A minibinder for an HNH nuclease domain-containing protein

The target, an HNH nuclease domain-containing protein from Euphyllophyta (possibly a single domain of it): MAPSTSDREHNGEASSSGAGSKSKEKERPRSFDEKTRTACWRKAAVLAGRHPERWRQDAAGNVVCRRFWSCHGCLCYEYDHIIPFSKGGESTVENCQILQTRVNRSKSDKAWVEKAEMQGFSCDIKFTDKELDVIEMAVYGDVIRPGKQCRCKTVAEMLGQVKSKNQMAACDLPT

The starting binder, 64 residues long: MKKMTKEERKAYRKKLTKKLKAAMAEDPKEYFSDPEKIKEFRQIVKDLEKIGSYDGFLDDLKNN

Predicted structure:
């Protein structure tokens, strides 16, 4: 079997390393792109006392950590189509929400799910503030508070070749 | 609650810190998906709080 959608029909597979170079993916994309995911994260509810670049609440009110994208724990989340893609929902910021992984998988492809129903799917483990501090330390190597500036460090700053300004925290996970 | 000596508290904190560092060396996504590991994690943090007279590690966490 050598179907055009299988391993073989793209015999230039060794040469076509740039996944983002495929313009055909632009038409009604199933996945949210990075720009859309960033905007989606930024519209999610903030968690009081926690930095909004690292922590948010999902649409059901669950605490999630930004670096726990696509995992199975209670702090894990996924980007969800409010109107499912299979039912015509577009992959836009307006149709994007964050849901705790457990909630998202229980919602599945249902076209309409109320917030109260989503809360019923939620993981029952609630970490304390001190537990969240330890988790944040484990994931990010520091703990930051709302209002602390954070940005992506340049390669030179990571190597110590240029001084970091104002002790800015990292925006993303180095690992 | 029985009062530990300073040396006993220091040794206990060292033991708990070693356990927590081992937990932190695992993949956090996998670690915090396992209910038994979460129970252990929560007990470690609780025990570290109880011995808060040894301030170095816990103070950094509590001040955040």
């Amino acid at each position: 079997m050598a179907p055009s959608t299988s391993d073989r029909e793209h015999n230039g597979e060794a040469s076509s390393s740039g996944a983002g170079s495929k313009s055909k993916e632009k038409e009604r994309p199933r996945s949210f792109d990075e720009k859309t995911r960033t905007a989606c994260w930024r519209k999610a509810a903030v968690l009081a006392g926690r930095h909004p670049e690292r922590w948010r609440q999902d649409a059901a009110g669950n605490v999630v950590c930004r670096r726990f994208w696509s995992c199975h724990g209670c702090l894990c989340y996924e980007y969800d189509h409010i109107i499912p893609f299979s039912k015509g929902g577009e992959s836009t910021v307006e149709n994007c929400q964050i849901l705790q992984t457990r909630v998202n998988r229980s919602k599945s492809d249902k076209a309409w799910v109320e917030k109260a129903e989503m809360q019923g799917f939620s993981c029952d483990i609630k970490f304390t503030d001190k537990e969240l501090d330890v988790i944040e330390m484990a994931v990010y190597g520091d703990v930051i508070r709302p209002g602390k500036q954070c940005r992506c460090k340049t390669v030179a700053e990571m190597l110590g070749q240029v001084k970091s300004k104002n002790q800015m925290a990292a925006c993303d996970l180095p690992t | 609650m029985k009062k530990m000596t300073k040396e006993e508290r220091k040794a206990y904190r060292k033991k708990l810190t070693k356990k927590l560092k081992a937990a932190m060396a695992e993949d956090p996504k996998e670690y915090f998906s396992d209910p038994e590991k979460i129970k252990e994690f929560r007990q470690i943090v609780k025990d570290l709080e109880k011995i808060g007279s040894y301030d170095g590690f816990l103070d950094d966490l509590k001040n955040n």

The site comprised a target helix spanning Lys130 to Val139, the preceding loop at Ile125 to Phe127, and another loop around Phe68 to Gly73. The helix offered hydrophobic Val134, Ile135 and Met137 beside charged Lys130 and Glu131. Below, residues numbered up to 64 are the binder's and higher ones are the target's. Nothing was measured at the bench; all structures and effects on binding were computed.

1. The first step, Phe41→Leu/Val45→Lys/Leu61→His, changed three residues facing the target helix. Phe41 had touched Phe127, Glu131, Val134 and Ile135; Val45, Lys130 and Glu131; and Leu61, Val134 and Met137. With these edits, predicted binding came out far weaker than for the starting design. No reliable pose emerged, and the loss could not be assigned to one edit.

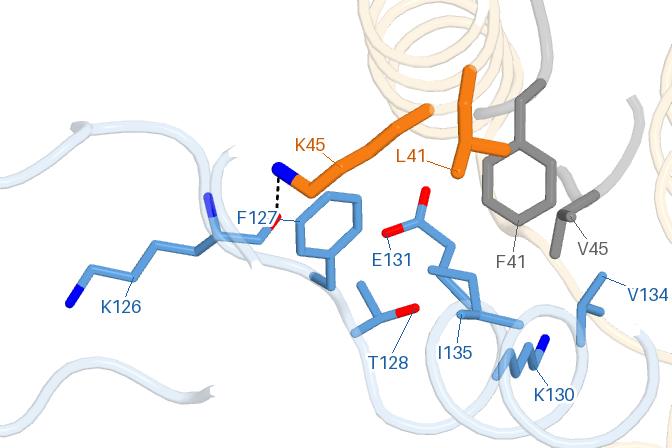
Phe41→Leu and Val45→Lys near target Phe127, Glu131 and Val134, with old side chains gray, new ones orange and target residues blue. Here and below, any dashes link polar atoms that lie close in one sampled model; the discussion ignores those that don't recur across predictions.

2. In Arg42→Lys/Lys62→Phe, the old arginine had a salt bridge to target Glu131 and a hydrogen bond to the Lys126 backbone, while Lys62 had no lasting contact. The change increased predicted affinity and became the running best. In a shifted pose, Lys42 kept both interactions and also lay against Phe127, Phe62 reached Met137, and binder Met24 gained Val134. Added hydrophobic contact probably helped, though neither edit was isolated.

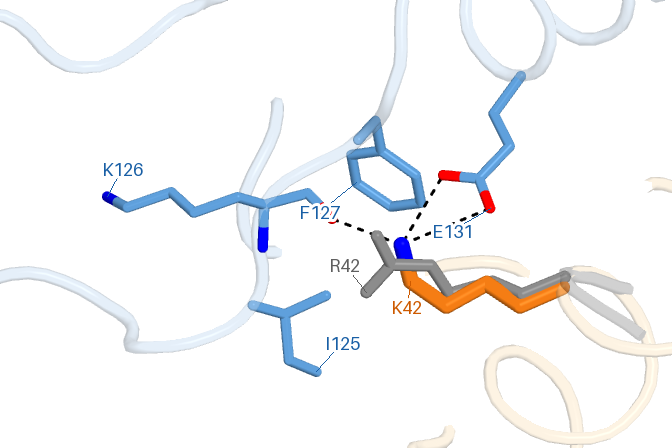
Arg42→Lys beside target Lys126, Phe127 and Glu131, with the old binder laid onto the new pose.

3. Val45→Arg replaced a small side chain resting against target Glu131. In simulations, the variant bound far less favorably than the running best. It had no dependable placement, suggesting that a long, charged residue fitted poorly here despite the nearby acid.

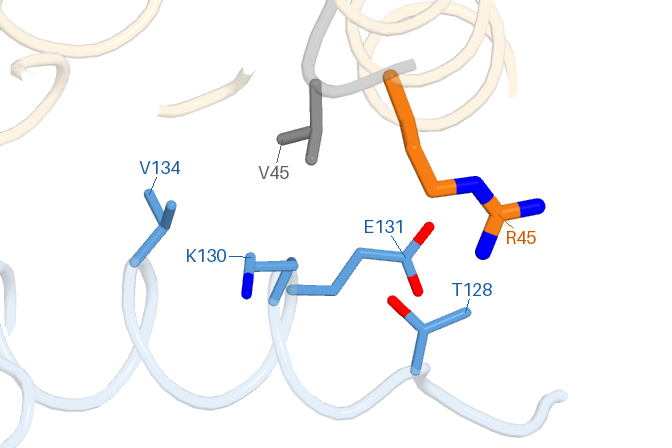
Val45→Arg near target Lys130 and Glu131, with the variant laid onto the earlier pose.

4. Ile38→Leu/Lys42→Glu altered the isoleucine against target Ile125 and Phe127 and the lysine paired with Glu131. This amounted to a large downgrade in predicted binding. The complex could not be modelled with confidence. Repulsion between Glu42 and Glu131 was a plausible cause, although leucine's different branching may have contributed.

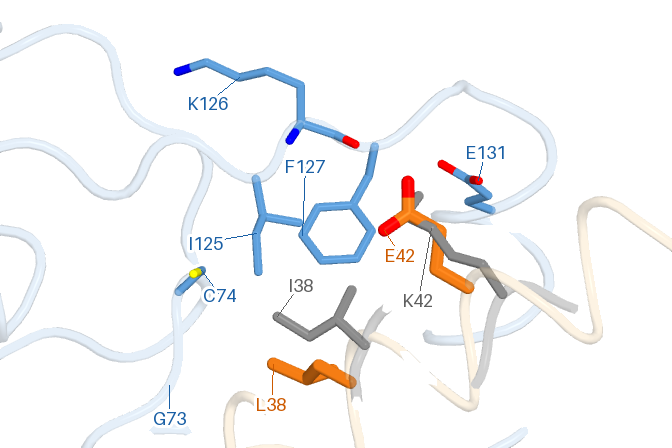
Ile38→Leu and Lys42→Glu near target Ile125, Phe127 and Glu131.

5. Next came Lys29→Arg/Glu40→Asp/Leu58→Met. Lys29 had lain against target Phe68 and Cys71, Leu58 against Asp133 and Val134, and Glu40 had no steady partner. The combination was predicted to enhance affinity and was carried forward. Arg29 kept the packing and added hydrogen bonds to the backbone of Arg67, Trp69 and Ser70; Asp40 stayed off the interface, and Met58 touched only Asp133. Arginine looked the likeliest contributor, since its guanidinium group can donate to several carbonyls at once.

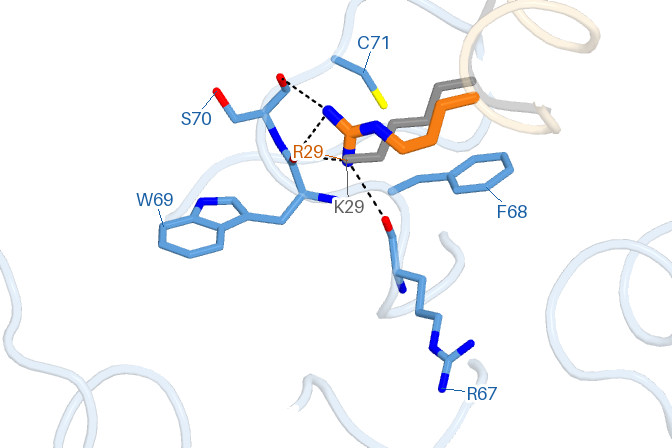
Lys29→Arg beside the target loop from Arg67 to Cys71.

6. Arg29→Ala/Ser33→Lys/Tyr54→Lys replaced three residues hydrogen-bonded to target backbone: Arg29 around Trp69, Ser33 at Gly73 and Tyr54 at Lys130. Modelled binding came out far weaker than for the running best. The pose moved, leaving Ala29 against Phe68 and Cys71, Lys33 against His72, and Lys54 without a stable contact. The combined loss of hydrogen bonds probably mattered.

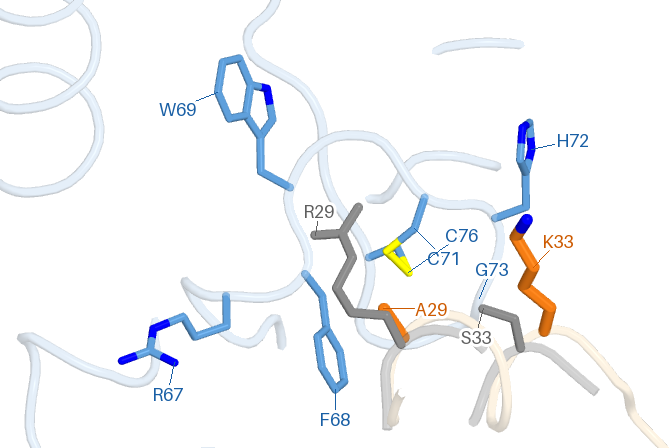
Arg29→Ala and Ser33→Lys near target Phe68, Cys71, His72 and Gly73.

7. Arg29→Ser changed only the arginine bonded to target Arg67, Trp69 and Ser70. The edit decreased predicted affinity. Serine still touched Phe68 and Cys71 but made none of those bonds, presumably being too short, and binder Met24 lost Val134. This supported a role for arginine in step 5.

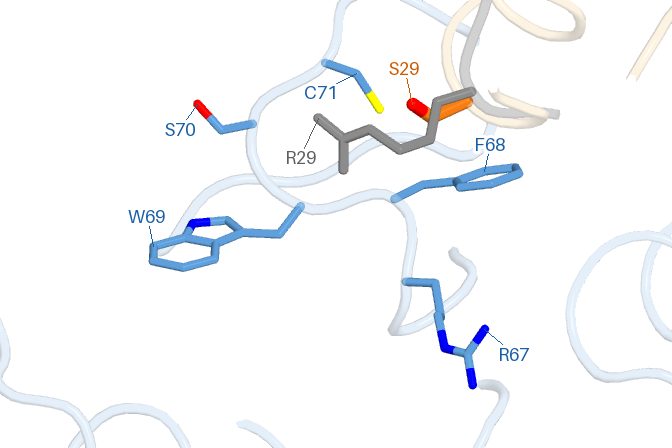
Arg29→Ser beside target Arg67, Phe68, Trp69, Ser70 and Cys71.

8. Arg29→Ser/Ile38→Arg/Lys42→Arg altered the contacts with the target's Phe68 loop, Ile125 and Phe127, and Glu131, respectively. The simulated variant bound far less favorably than the running best. No trustworthy pose was found. Ser29 had already been unfavorable alone, and a charge on the hydrophobic patch under position 38 probably added to the cost.

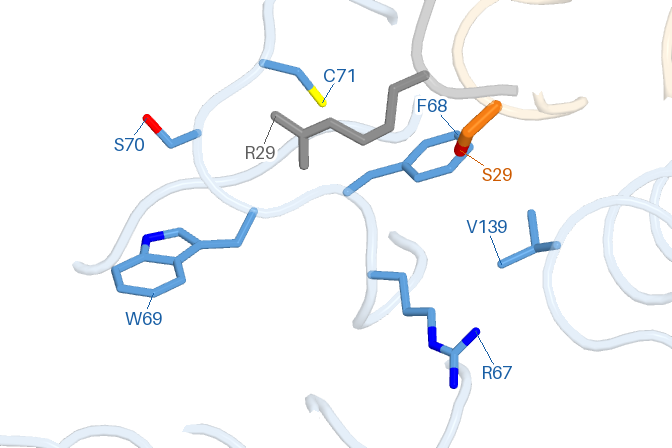
Arg29→Ser near target Phe68, Trp69 and Cys71, with the variant laid onto the earlier pose.

9. In Lys42→Met/Met58→Leu, the lysine had bonded to target Lys126 and Glu131, and the methionine had touched Asp133. The pair was a large downgrade to computed binding. Met42 still packed against Phe127 and Glu131 but made neither polar interaction, and Leu58 met target Met158 in a shifted pose. A greasy chain alone seemed insufficient at 42, though the second edit clouded that reading.

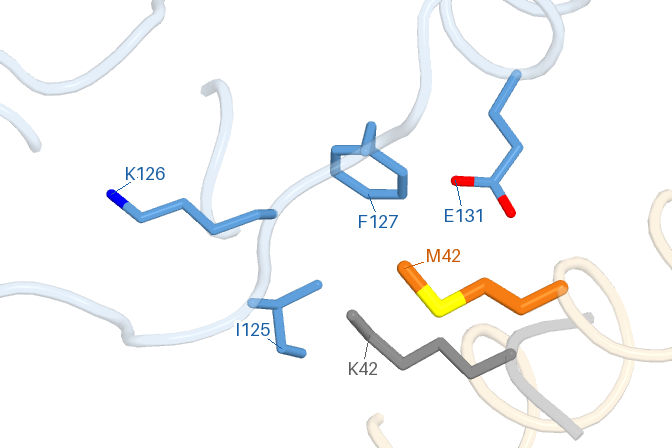
Lys42→Met beside target Lys126, Phe127 and Glu131.

10. Leu20→Ile/Arg29→Lys/Met58→Ile made conservative swaps at residues touching target Val134, the Phe68 loop and Asp133, respectively. The variant was predicted to be strongly affinity-reducing. All three kept their packing, and binder Val45 gained Lys130, but Lys29 lacked arginine's backbone bonds. Positive charge apparently could not replace them, and two β-branched residues may also have strained the binder's helices.

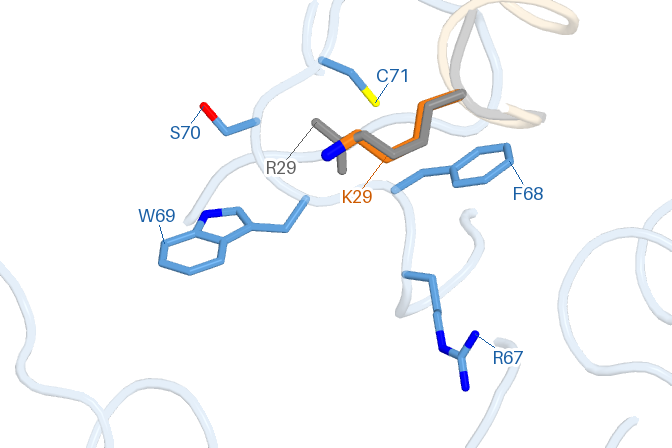
Arg29→Lys beside target Arg67 through Cys71.

11. Phe41→Leu, now alone, replaced the ring lying among target Phe127, Glu131, Val134 and Ile135. With leucine, predicted binding came out weaker than for the running best. It reached only Val134 and Ile135, while binder Leu20 lost Val134 and Phe32 traded Phe127 for Phe68. The larger ring was probably needed to span helix and loop.

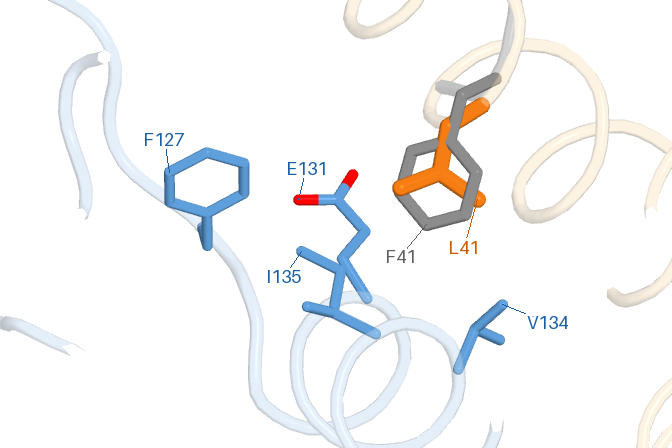
Phe41→Leu among target Phe127, Glu131, Val134 and Ile135.

12. Leu20→Ala/Arg29→Gly/Glu49→His changed the leucine on target Val134, the loop-binding arginine and the glutamate paired with Lys130. Together they sharply decreased computed affinity. Ala20 lost contact, His49 touched Lys130 without a salt bridge, and Gly29 made only a main-chain hydrogen bond to Gly73, which binder Ser33 released. Binder Glu30 picked up Cys71 and His72, apparently too little compensation.

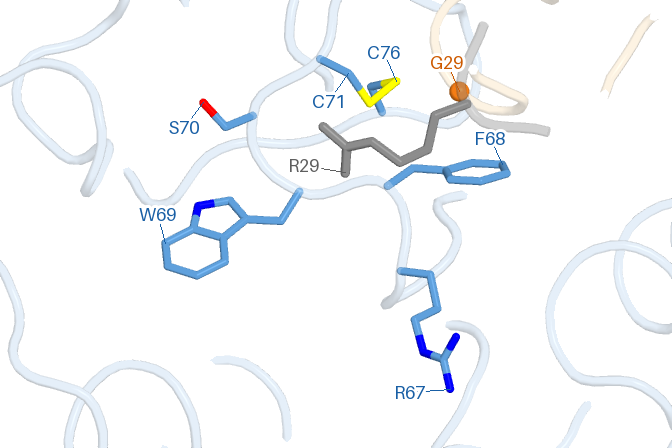
Arg29→Gly near target Arg67 through Cys71 and Cys76.

13. Ile38→Tyr put a ring where isoleucine had met target Ile125 and Phe127. In simulations, this variant bound far less favorably than the running best. Tyr38 kept both partners and hydrogen-bonded to Glu131, and binder Phe32 and Phe62 gained contacts. However, binder Leu20 and Met24 came off Val134, and Pro28 off Phe68. The extra bulk may have levered those residues away.

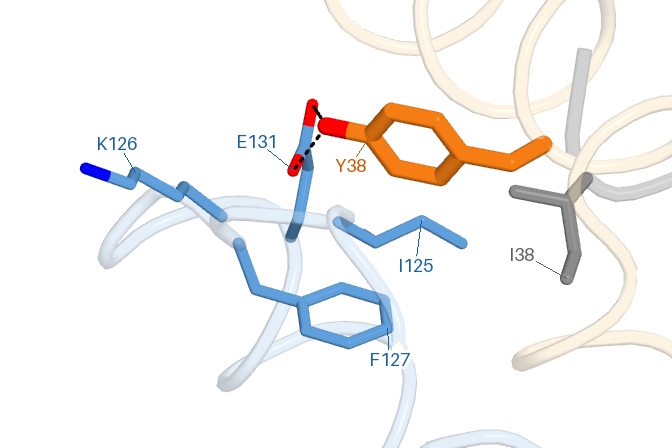
Ile38→Tyr beside target Ile125, Phe127 and Glu131.

14. Ile38→Val shortened the same side chain on target Ile125 and Phe127 by one carbon. It was a predicted upgrade to binding and became the running best. Val38 retained both contacts, while binder Phe32 moved from Phe127 to Phe68. The smaller residue may have let the surfaces settle together, but the same Phe32 switch had accompanied a loss in step 11, so contacts alone did not explain the gain.

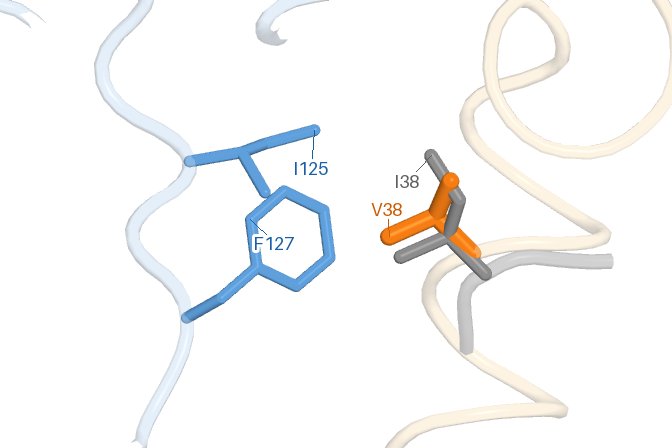
Ile38→Val against target Ile125 and Phe127.

15. Lys42→Trp/Phe62→Ile replaced the lysine bonded to target Lys126 and Glu131 and the ring on Met137. The model rated it a strongly affinity-reducing change. No convincing complex formed. Tryptophan's bulk and lack of charge were likely problems, though inseparable from the edit at 62.

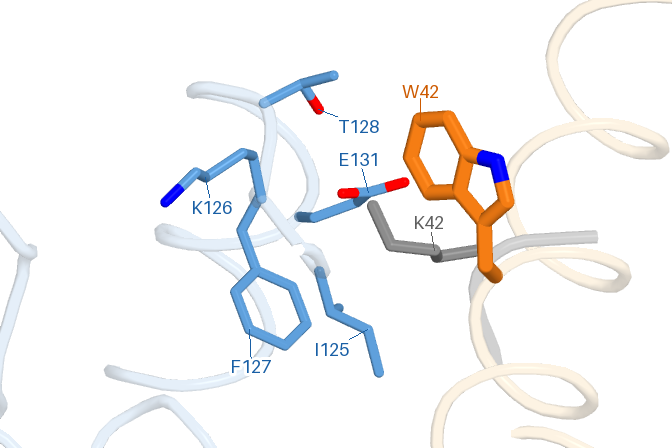
Lys42→Trp near target Lys126, Phe127 and Glu131, with the variant laid onto the earlier pose.

16. Val45→Tyr enlarged the residue against target Glu131. With tyrosine, expected binding came out far weaker than for the running best. Tyr45 touched Lys130 as well, but binder Glu49 lost its packing on that lysine, Tyr54 its hydrogen bond, and Leu20 its contact with Val134. As with arginine, crowding seemed likely.

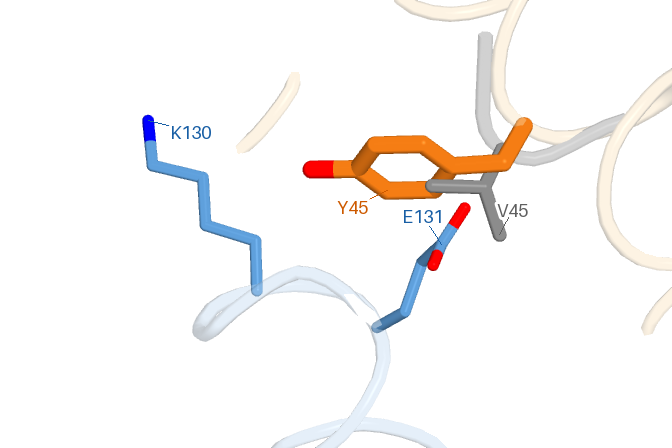
Val45→Tyr beside target Lys130 and Glu131, with the old binder laid onto the new pose.

17. Tyr54→Phe removed the hydroxyl bonded to the backbone of target Lys130. The edit left predicted affinity about the same and was not kept. Phe54 preserved the ring's packing against Lys130 and Val134, suggesting that the hydrogen bond added little.

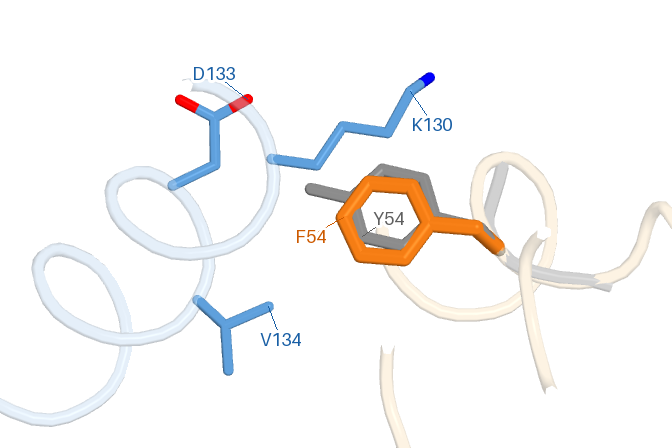
Tyr54→Phe near target Lys130, Asp133 and Val134.

The best design came from step 14 and carried Lys29→Arg/Ile38→Val/Glu40→Asp/Arg42→Lys/Leu58→Met/Lys62→Phe. Its interface was modelled with confidence, and it was predicted to bind far better than the start.

Its sequence: MKKMTKEERKAYRKKLTKKLKAAMAEDPREYFSDPEKVKDFKQIVKDLEKIGSYDGFMDDLFNN

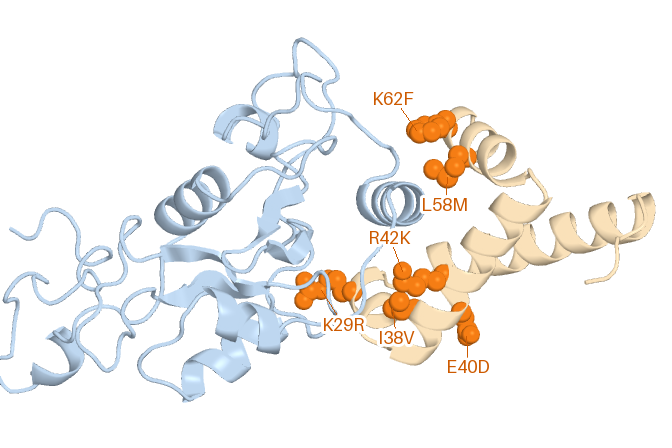
The final complex, with the target pale blue, the binder pale orange and side chains that differ from the start as orange spheres.

Overall, the predictions favored a hydrophobic binder face with polar anchors. Phe41, preferred over leucine, bridged target Phe127 and the helix. Leu20, Met24, Met58, Leu61 and Phe62 covered the patch around Val134 and Met137, and Pro28 and Phe32 lay against Phe68, though none of these was varied alone. Either tyrosine or phenylalanine served at 54.

For the anchors, the predictions favored arginine at 29, reaching the backbone of the target's Phe68 loop, and lysine at 42, joining Glu131 and the Lys126 backbone, with Glu49 opposite Lys130. The evidence for those last two positions came only from combined edits. Small, branched valine was preferred at both 38 and 45. The changes to avoid were giving up Arg29, removing the positive charge at 42, and placing bulky or charged residues at 38 or 45, where even new local contacts came with weaker predicted binding.